# Shaping a minibinder against an alpha/beta hydrolase fold

The target is an alpha/beta hydrolase fold-3 domain-containing protein from Verrucomicrobiota: MSAYDAESDDKTISAKPNALVLFNPAMNIATLFRQRKTGDGPMTLELAEAITPNNFVSKDTPPAILFFGTADKLKAGGDEYVKKATELGLRTEMWSAADMPHGFFNKEPWIQVTAKKMDEFLASLGYLGGEPTIKLPENAPSLKHEN

The starting binder has 65 residues: QSRRITVFILVNVDDTFSLLVSMTREGLSSNPLAAAAAAARDDDDDDDGARLLSLIADEFRRRLQ

Co-folded model of the target and the binder:
């Protein structure tokens, strides 16, 4: 916080990413904390709110792509994030997999399907060169672009 | 001026573990939080996001600017 720390700002600048790729992230931790009945662990509501990503969306938030199964209980938090980011004019995309649960991207064919969509997103931002090389399995399902 | 592109990848594996990785064209970053989260996951579990991250790292080595 001192002026001297500001002079070492190369680390601060390099710490901010150009894009976010979020695989079924927990965006509403405070809401989930309230639902789980408090008192069983070290988490407090104040701590839960302090680490809830949806509380920190700003105009400086980089472009983001989110992946969720529609059966994932965490998706509502992602929906809230996309709403907030869109109101701020940020580039934010939600892509969903019909009827898939939490963690769906860990299994074929969703490993390749989500990675390929991520590749397309980053390429659209000008961050990737050359041709895509990720190949989808035969008869791979599609993600739905929700926003 | 050309800046190194950095992408934050967050993989929420389950209630107790998330992987946060910073990637550049050189590979996984030395981000202490991402390194600590990855190191804390010691497992035989196929559902830990390792296959996804390996695929992404291979693609980024070739294509990330």
């Amino acid at each position: 916080m001192s002026a001297y720390d500001a002079e070492s700002d190369d680390k601060t600048i390099s710490a901010k990413p150009n894009a976010l790729v979020l695989f079924n992230p927990a965006m509403n931790i405070a809401t989930l904390f309230r639902q789980r009945k408090t008192g069983d662990g070290p988490m407090t509501l104040e701590l839960a709110e302090a680490i809830t990503p949806n509380n920190f969306v700003s105009k400086d938030t980089p472009p983001a792509i989110l992946f969720f199964g529609t059966a994932d209980k965490l998706k509502a938090g992602g929906d809230e994030y996309v709403k907030k980011a869109t109101e701020l004019g940020l580039r934010t995309e939600m892509w969903s997999a019909a009827d898939m649960p939490h963690g769906f991207f860990n299994k074929e064919p969703w490993i390749q399907v989500t990675a390929k969509k991520m590749d397309e997103f980053l390429a659209s931002l000008g961050y990737l060169g050359g041709e895509p090389t990720i190949k989808l399995p035969e008869n791979a399902p599609s993600l739905k672009h929700e926003n | 001026q050309s800046r190194r592109i950095t992408v934050f990848i967050l993989v929420n594996v389950d209630d107790t573990f998330s992987l946060l990785v910073s990637m550049t064209r050189e590979g996984l970053s030395s981000n202490p939080l991402a390194a600590a989260a990855a190191a804390a996951r010691d497992d035989d579990d196929d559902d830990d996001g390792a296959r996804l991250l390996s695929l992404i790292a291979d693609e980024f080595r070739r294509r990330l600017q």

The binder's first strand pairs with the target's A19–F23 strand. Its second helix lies against target F23, F105 and the I111–L122 helix, and its tail meets the target's Y127–I134 loop.

Every structure and outcome here is computed, not measured. Each design changes the parent sequence, the best binder so far, and is compared with it. Substitutions always name binder residues.

## 1. R3V/L52F/R63I/L64W

R3 has no lasting contact. L52 rests on target F23, F105 and I111, R63 forms a salt bridge with target D119, and L64 touches target L128. Tighter or looser predicted binding?

Result: Much looser. No reliable complex emerges. Losing the salt bridge or crowding position 52 could be responsible.

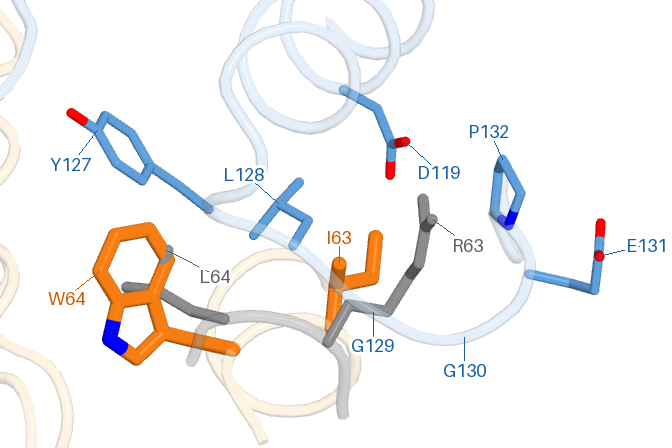
R63I and L64W near target D119 and L128, with old side chains gray, new ones orange and target residues blue. Throughout, dashed lines are the polar contacts of just the one model drawn; the text counts only contacts that most of the models share.

## 2. N31R/L52V/Q65R

N31 has no regular partner, L52 sits on target F23, F105 and I111, and Q65 pairs its backbone with target Y127. What are these substitutions likely to do to predicted binding?

Result: Likely enhance it, and this becomes the parent sequence. V52 keeps those hydrophobic partners and adds a backbone hydrogen bond to target N106. R65 retains its contacts, while R31 only grazes the target. Smaller valine may let the helix settle, though its share of the gain is unknown.

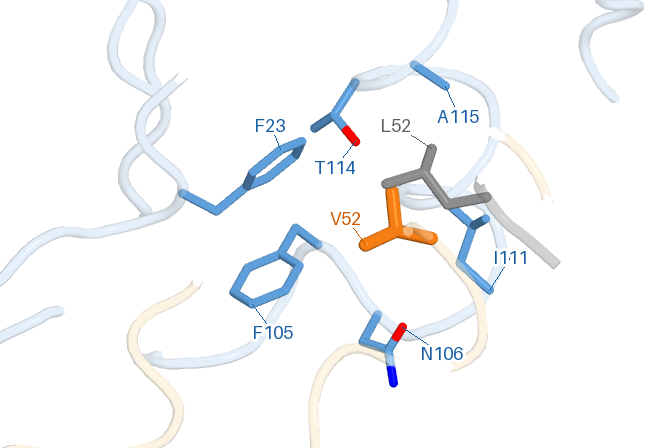
L52V among target F23, F105, N106 and I111.

## 3. A36M/A50E/L55K

A36 is free of the target, A50 brushes target N106, and L55 lies against target I111, Q112 and A115. Is modelled binding stronger or weaker?

Result: Neither; about equal, so the parent stays. M36 and E50 add no contacts. K55 keeps only I111, where lysine's hydrocarbon stem may partly stand in for leucine.

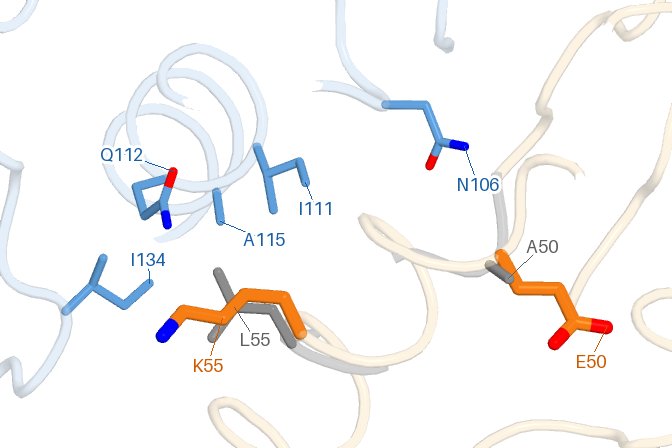
L55K and A50E beside target N106, I111, Q112 and A115.

## 4. V13S/L33W

V13 hydrogen-bonds through its backbone to target H102, and L33 nestles against target M43, L47 and I51. Does this pair reduce the binder's predicted hold?

Result: Yes, sharply. The binder shifts, S13 loses the hydrogen bond, and W33 finds no lasting partner. Tryptophan may fit poorly where leucine sat.

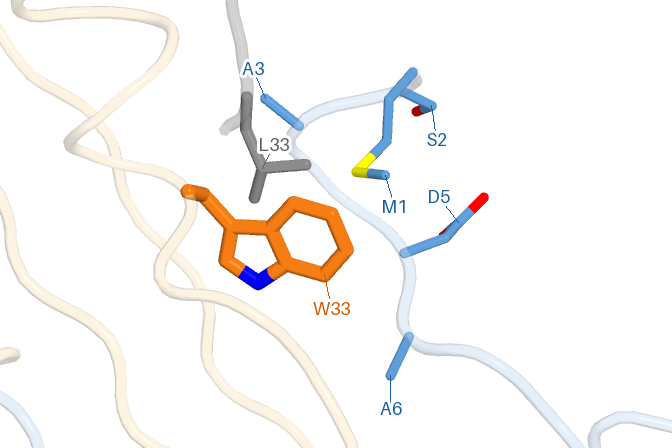
L33W near target M1, S2 and A3, with the old binder overlaid on the new pose.

## 5. L20H/A37G/E59Q/L64I

L20 touches target I51, and A37 has no partner. E59 hydrogen-bonds to target T133 and leans on I134, while L64 covers target Y127 and L128. Tighter or looser in the model?

Result: Far looser, with no credible placement. Polar histidine may disrupt a hydrophobic contact, but any of these substitutions could contribute.

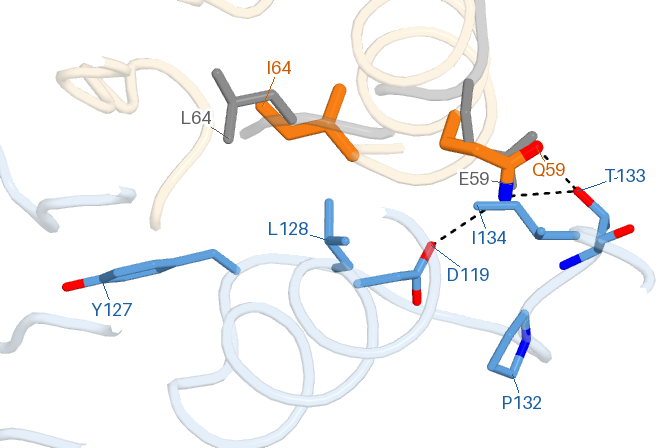
E59Q and L64I near target Y127, L128, T133 and I134.

## 6. I5F/L33Q/A34K/G49F

I5 rests on target N18 and Y127, and L33 on target M43, L47 and I51. A34 skims target M43, and G49 skims target F105 and N106. What should we expect for binding?

Result: A steep predicted fall, and the binder cannot be placed with confidence. Phenylalanine may be too large for the glycine's loop, and glutamine may suit leucine's greasy patch poorly.

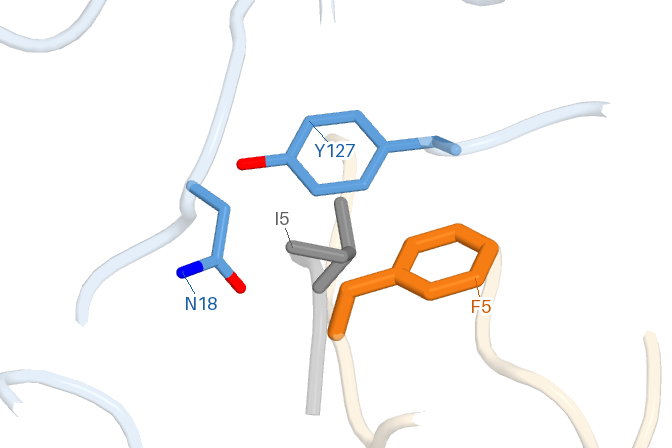
I5F beside target N18 and Y127.

## 7. D14I/V52M

D14 grazes target H102, while V52 contacts target F23, F105, N106 and I111. Which word fits the computed binding: stronger or weaker?

Result: Much weaker. Without a trustworthy pose, contacts cannot tell us which substitution is responsible.

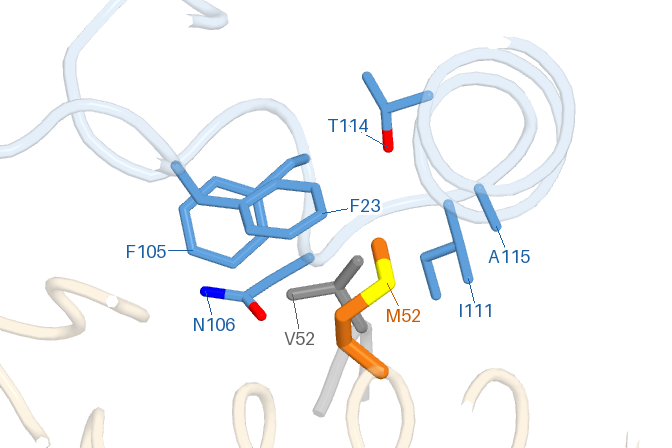
V52M with target F23, F105 and I111.

## 8. N12L/A35G/A50L

N12 ends the strand pairing with hydrogen bonds to target F23, N24 and H102. A35 has no partner, and A50 brushes target N106. Is the predicted hold reduced?

Result: Yes, greatly. L12 keeps its backbone bonds to F23 and N24, but loses the bond to H102 and another to N24's backbone. G35 and L50 gain nothing. Asparagine's amide may supply bonding that leucine cannot.

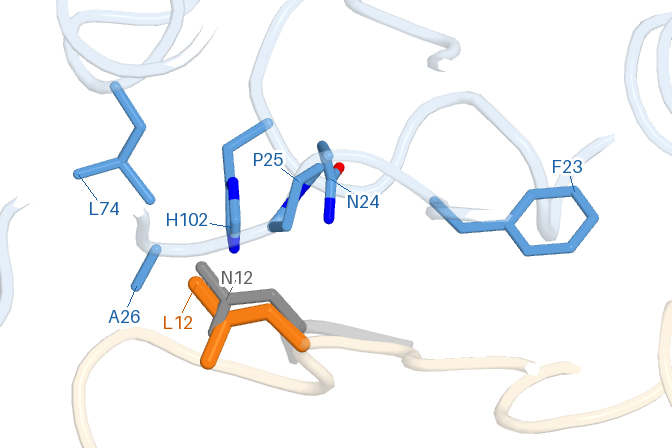
N12L beside target F23, N24, P25 and H102.

## 9. D14Y/E59V/F60W

D14 skims target H102, and E59 engages target T133 and I134. F60 lies among target M118, D119, L122 and L128. Tighter or looser predicted binding?

Result: Far looser. Y14 still only skims, V59 keeps just I134, and W60 makes no lasting contact. The larger ring probably cannot occupy phenylalanine's place.

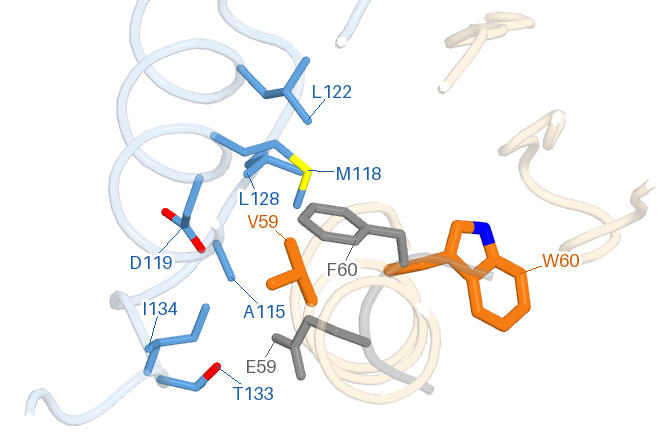
E59V and F60W near target M118, L122, L128 and I134.

## 10. V7I/I9V/L64E

V7 touches target A19 and L122, I9 touches target F23 and M118, and L64 covers target Y127 and L128. What is the likely effect on modelled binding?

Result: Likely to diminish it. I7 keeps its partners, V9 trades M118 for V21, and E64 hardly reaches the target. Shorter reach at 9 and a charge beside hydrophobic residues are both plausible costs.

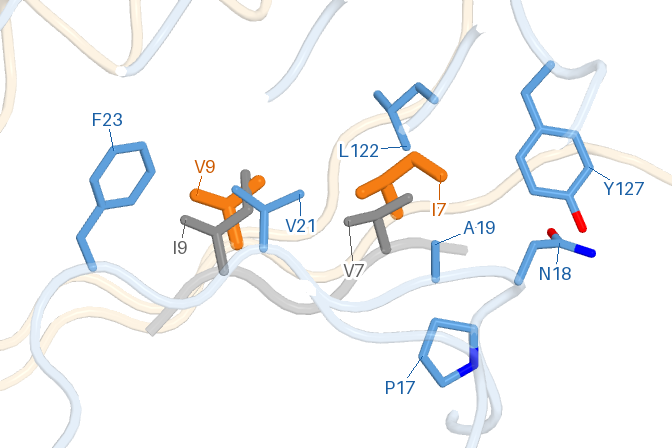
V7I and I9V against target A19, V21, F23 and L122.

## 11. F8Y/V11L/D43E/D48A

F8 pairs with the target strand and rests on its P17 and L20. V11 touches target F23 and F105, D43 has no partner, and D48 grazes target N106. Stronger or weaker, by prediction?

Result: Stronger, and all four substitutions carry forward. Y8 additionally reaches target L47, L11 keeps both aromatic partners, and E43 and A48 add no contacts. Slightly larger strand side chains may fill the interface better.

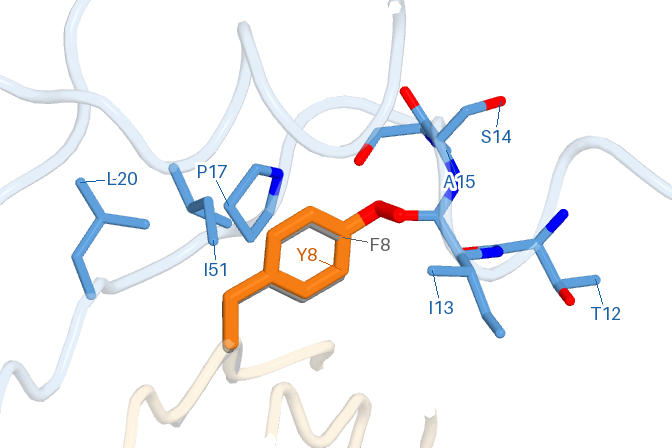
F8Y beside target P17, L20 and I51.

## 12. P32A/L33K/R63K

P32 brushes target P42, and L33 touches target M43. R63 bridges to target D119 and hydrogen-bonds to the backbone of target G129. Does the modelled grip suffer?

Result: Yes, severely. A32 and K33 lose contact. K63 keeps the salt bridge but bonds to target E131 instead of G129. Charge alone may not replace arginine, though the loop substitutions could also explain the loss.

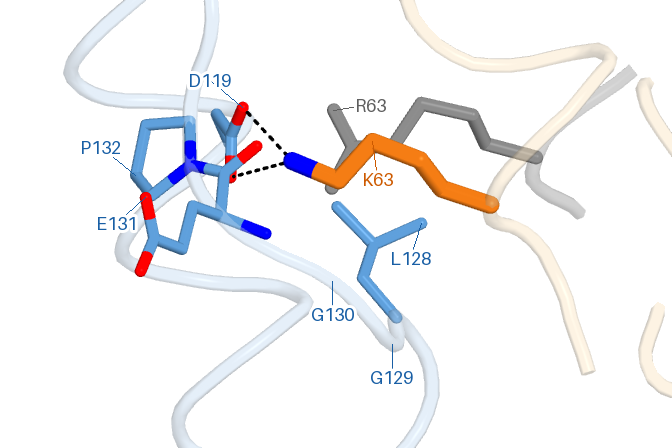
R63K with target D119 and the L128–P132 loop.

## 13. T6L/V13A/A35E

T6 touches target P17 and hydrogen-bonds to N18. V13 rests on target F105, and A35 grazes target R36. Do we expect tighter or looser binding?

Result: Much looser in the model. L6 keeps its bonds and adds target A15. A13 exchanges F105 packing for a backbone bond to target H102, and E35 has no partner. Binder V52 and I56 both leave target F23, so poorer coverage of these aromatic rings may be the cost.

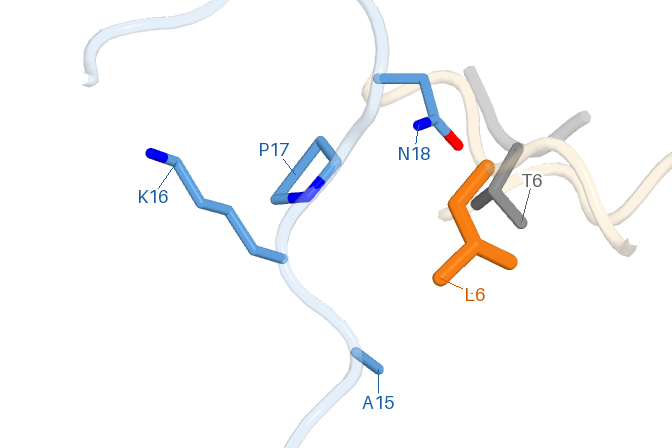
T6L beside target A15, P17 and N18.

## 14. L11V/D47P/E59F

L11 contacts target F23 and F105, D47 skims target N106, and E59 hydrogen-bonds to target T133. What are these likely to do to computed binding?

Result: Likely diminish it greatly. V11 and P47 keep the same neighbors, while F59 touches T133 and target I134 without hydrogen bonding. The lost bonds may matter, as may proline within a binder helix.

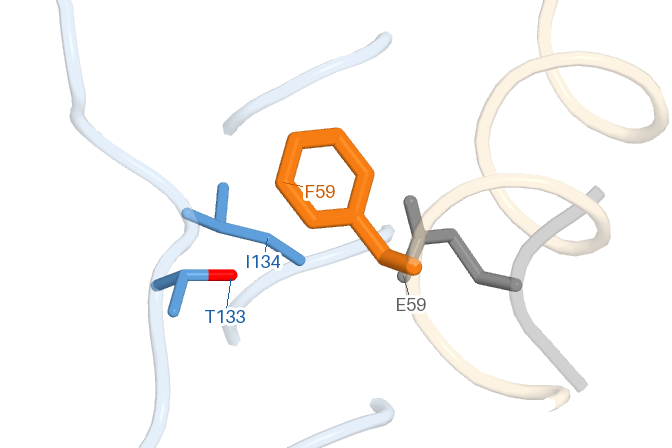
E59F against target T133 and I134.

## 15. S29V/V52M

S29 makes no lasting contact, and V52 touches target F23, F105, N106 and I111. Is predicted binding stronger or weaker?

Result: Stronger, giving a new parent sequence. V29 remains free of the target, and M52 packs against F23, F105 and I111. Flexible methionine may mold to this patch, or valine may steady the binder's own strand. The loss in design 7 therefore probably reflects D14I or the different parent.

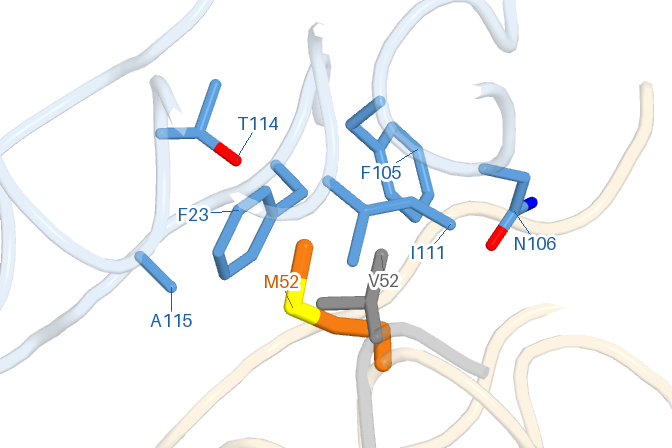
V52M among target F23, F105, N106 and I111.

## 16. Y8G/E59L/F60W

Y8 rests on target P17 and L20, and E59 bonds to target T133. F60 contacts target M118, D119, L128 and I134. Does this reduce the expected hold?

Result: Yes, the predicted hold is reduced. G8 keeps only its backbone pairing, L59 moves to target D119 and L128, and W60 again loses contact. Removing both rings from the interface probably costs packing.

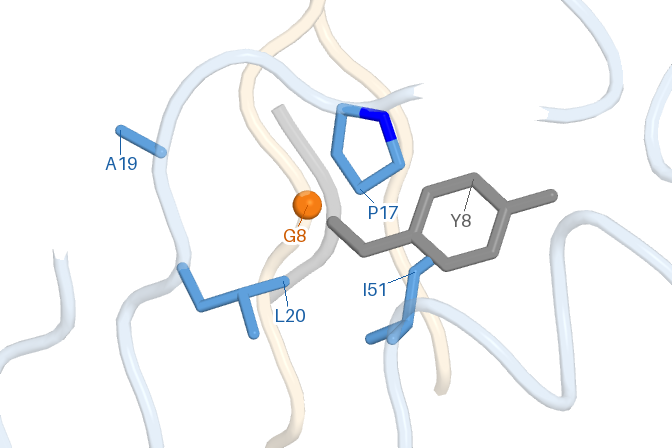
Y8G near target P17 and L20, with the old binder overlaid on the new pose.

## 17. R51A/E59I/F60I

R51 forms a salt bridge with target E108 and touches I111. E59 bonds to target T133, and F60 sits among target M118, D119, L128 and I134. Tighter or looser, as computed?

Result: Looser. A51 loses the bridge, I59 touches target M118 and I134 without hydrogen bonds, and I60 only grazes target L122. The new hydrophobic contact apparently cannot offset these losses.

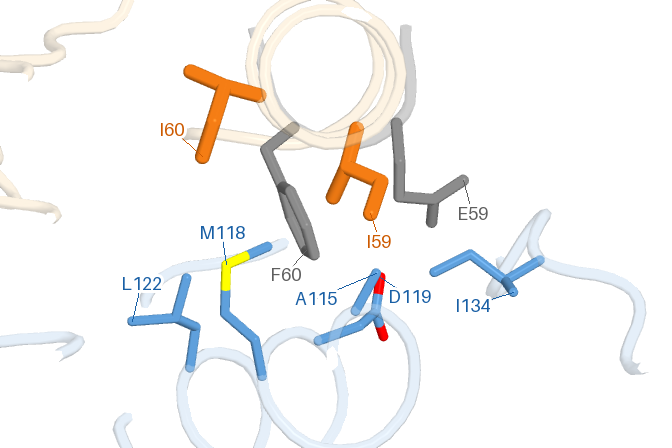
E59I and F60I near target M118, L122 and I134, with the old binder overlaid on the new pose.

## 18. G49S/F60I

G49 brushes target N106, while F60 contacts target M118, D119, L128 and I134. What is the likely effect on predicted binding?

Result: Likely to diminish it. S49 gains hydrogen bonds to N106, but I60 reaches only target M118 and L122. Isoleucine probably covers too little of this surface, although replacing glycine could also strain the loop.

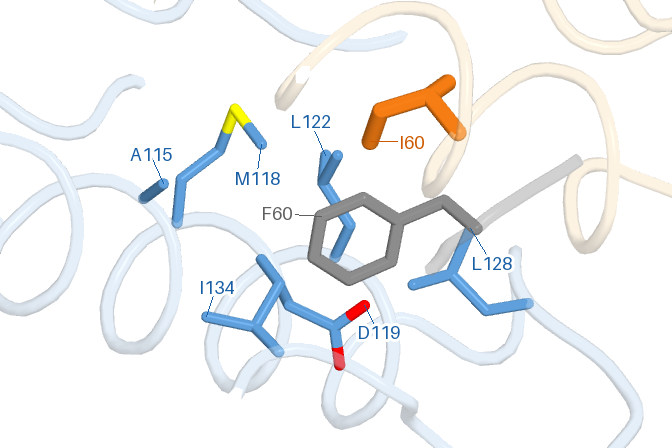
F60I among target M118, D119, L122, L128 and I134.

## What the target wants

Design 15 is the best overall, with a confidently modelled interface and far better predicted binding than the start: QSRRITVYILLNVDDTFSLLVSMTREGLVSRPLAAAAAAARDEDDDDAGARMLSLIADEFRRRLR

It carries F8Y, V11L, S29V, N31R, D43E, D48A, L52M and Q65R.

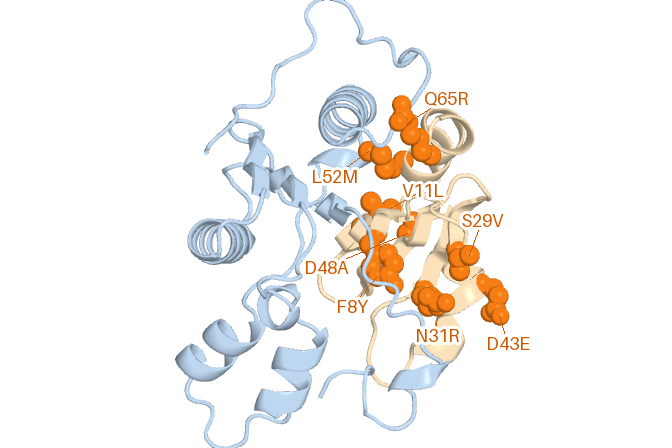
The whole final complex, with the target pale blue, the binder pale orange and side chains changed from the start as orange spheres.

Substitutions always arrive in groups, so preferences at single positions remain inferences. The predictions favor a binder strand, residues 6–12, paired with target N18–F23. It carries an aromatic ring at 8, hydrophobic side chains at 9 and 11, and asparagine at 12 beside target N24 and H102.

On the binder's helix, they favor an aliphatic residue such as methionine at 52, against target F23, F105 and I111, and phenylalanine at 60, against target M118 and L128. Polar anchors flank these: binder R51 to target E108, binder E59 to target T133, and binder R63 to target D119 and G129. Position 55 appears more tolerant.

The predictions discourage tryptophan or isoleucine at binder position 60, hydrophobic replacements for N12 or E59, and a negative charge at 64. They also favor keeping binder L33, since every design that replaces it fares far worse.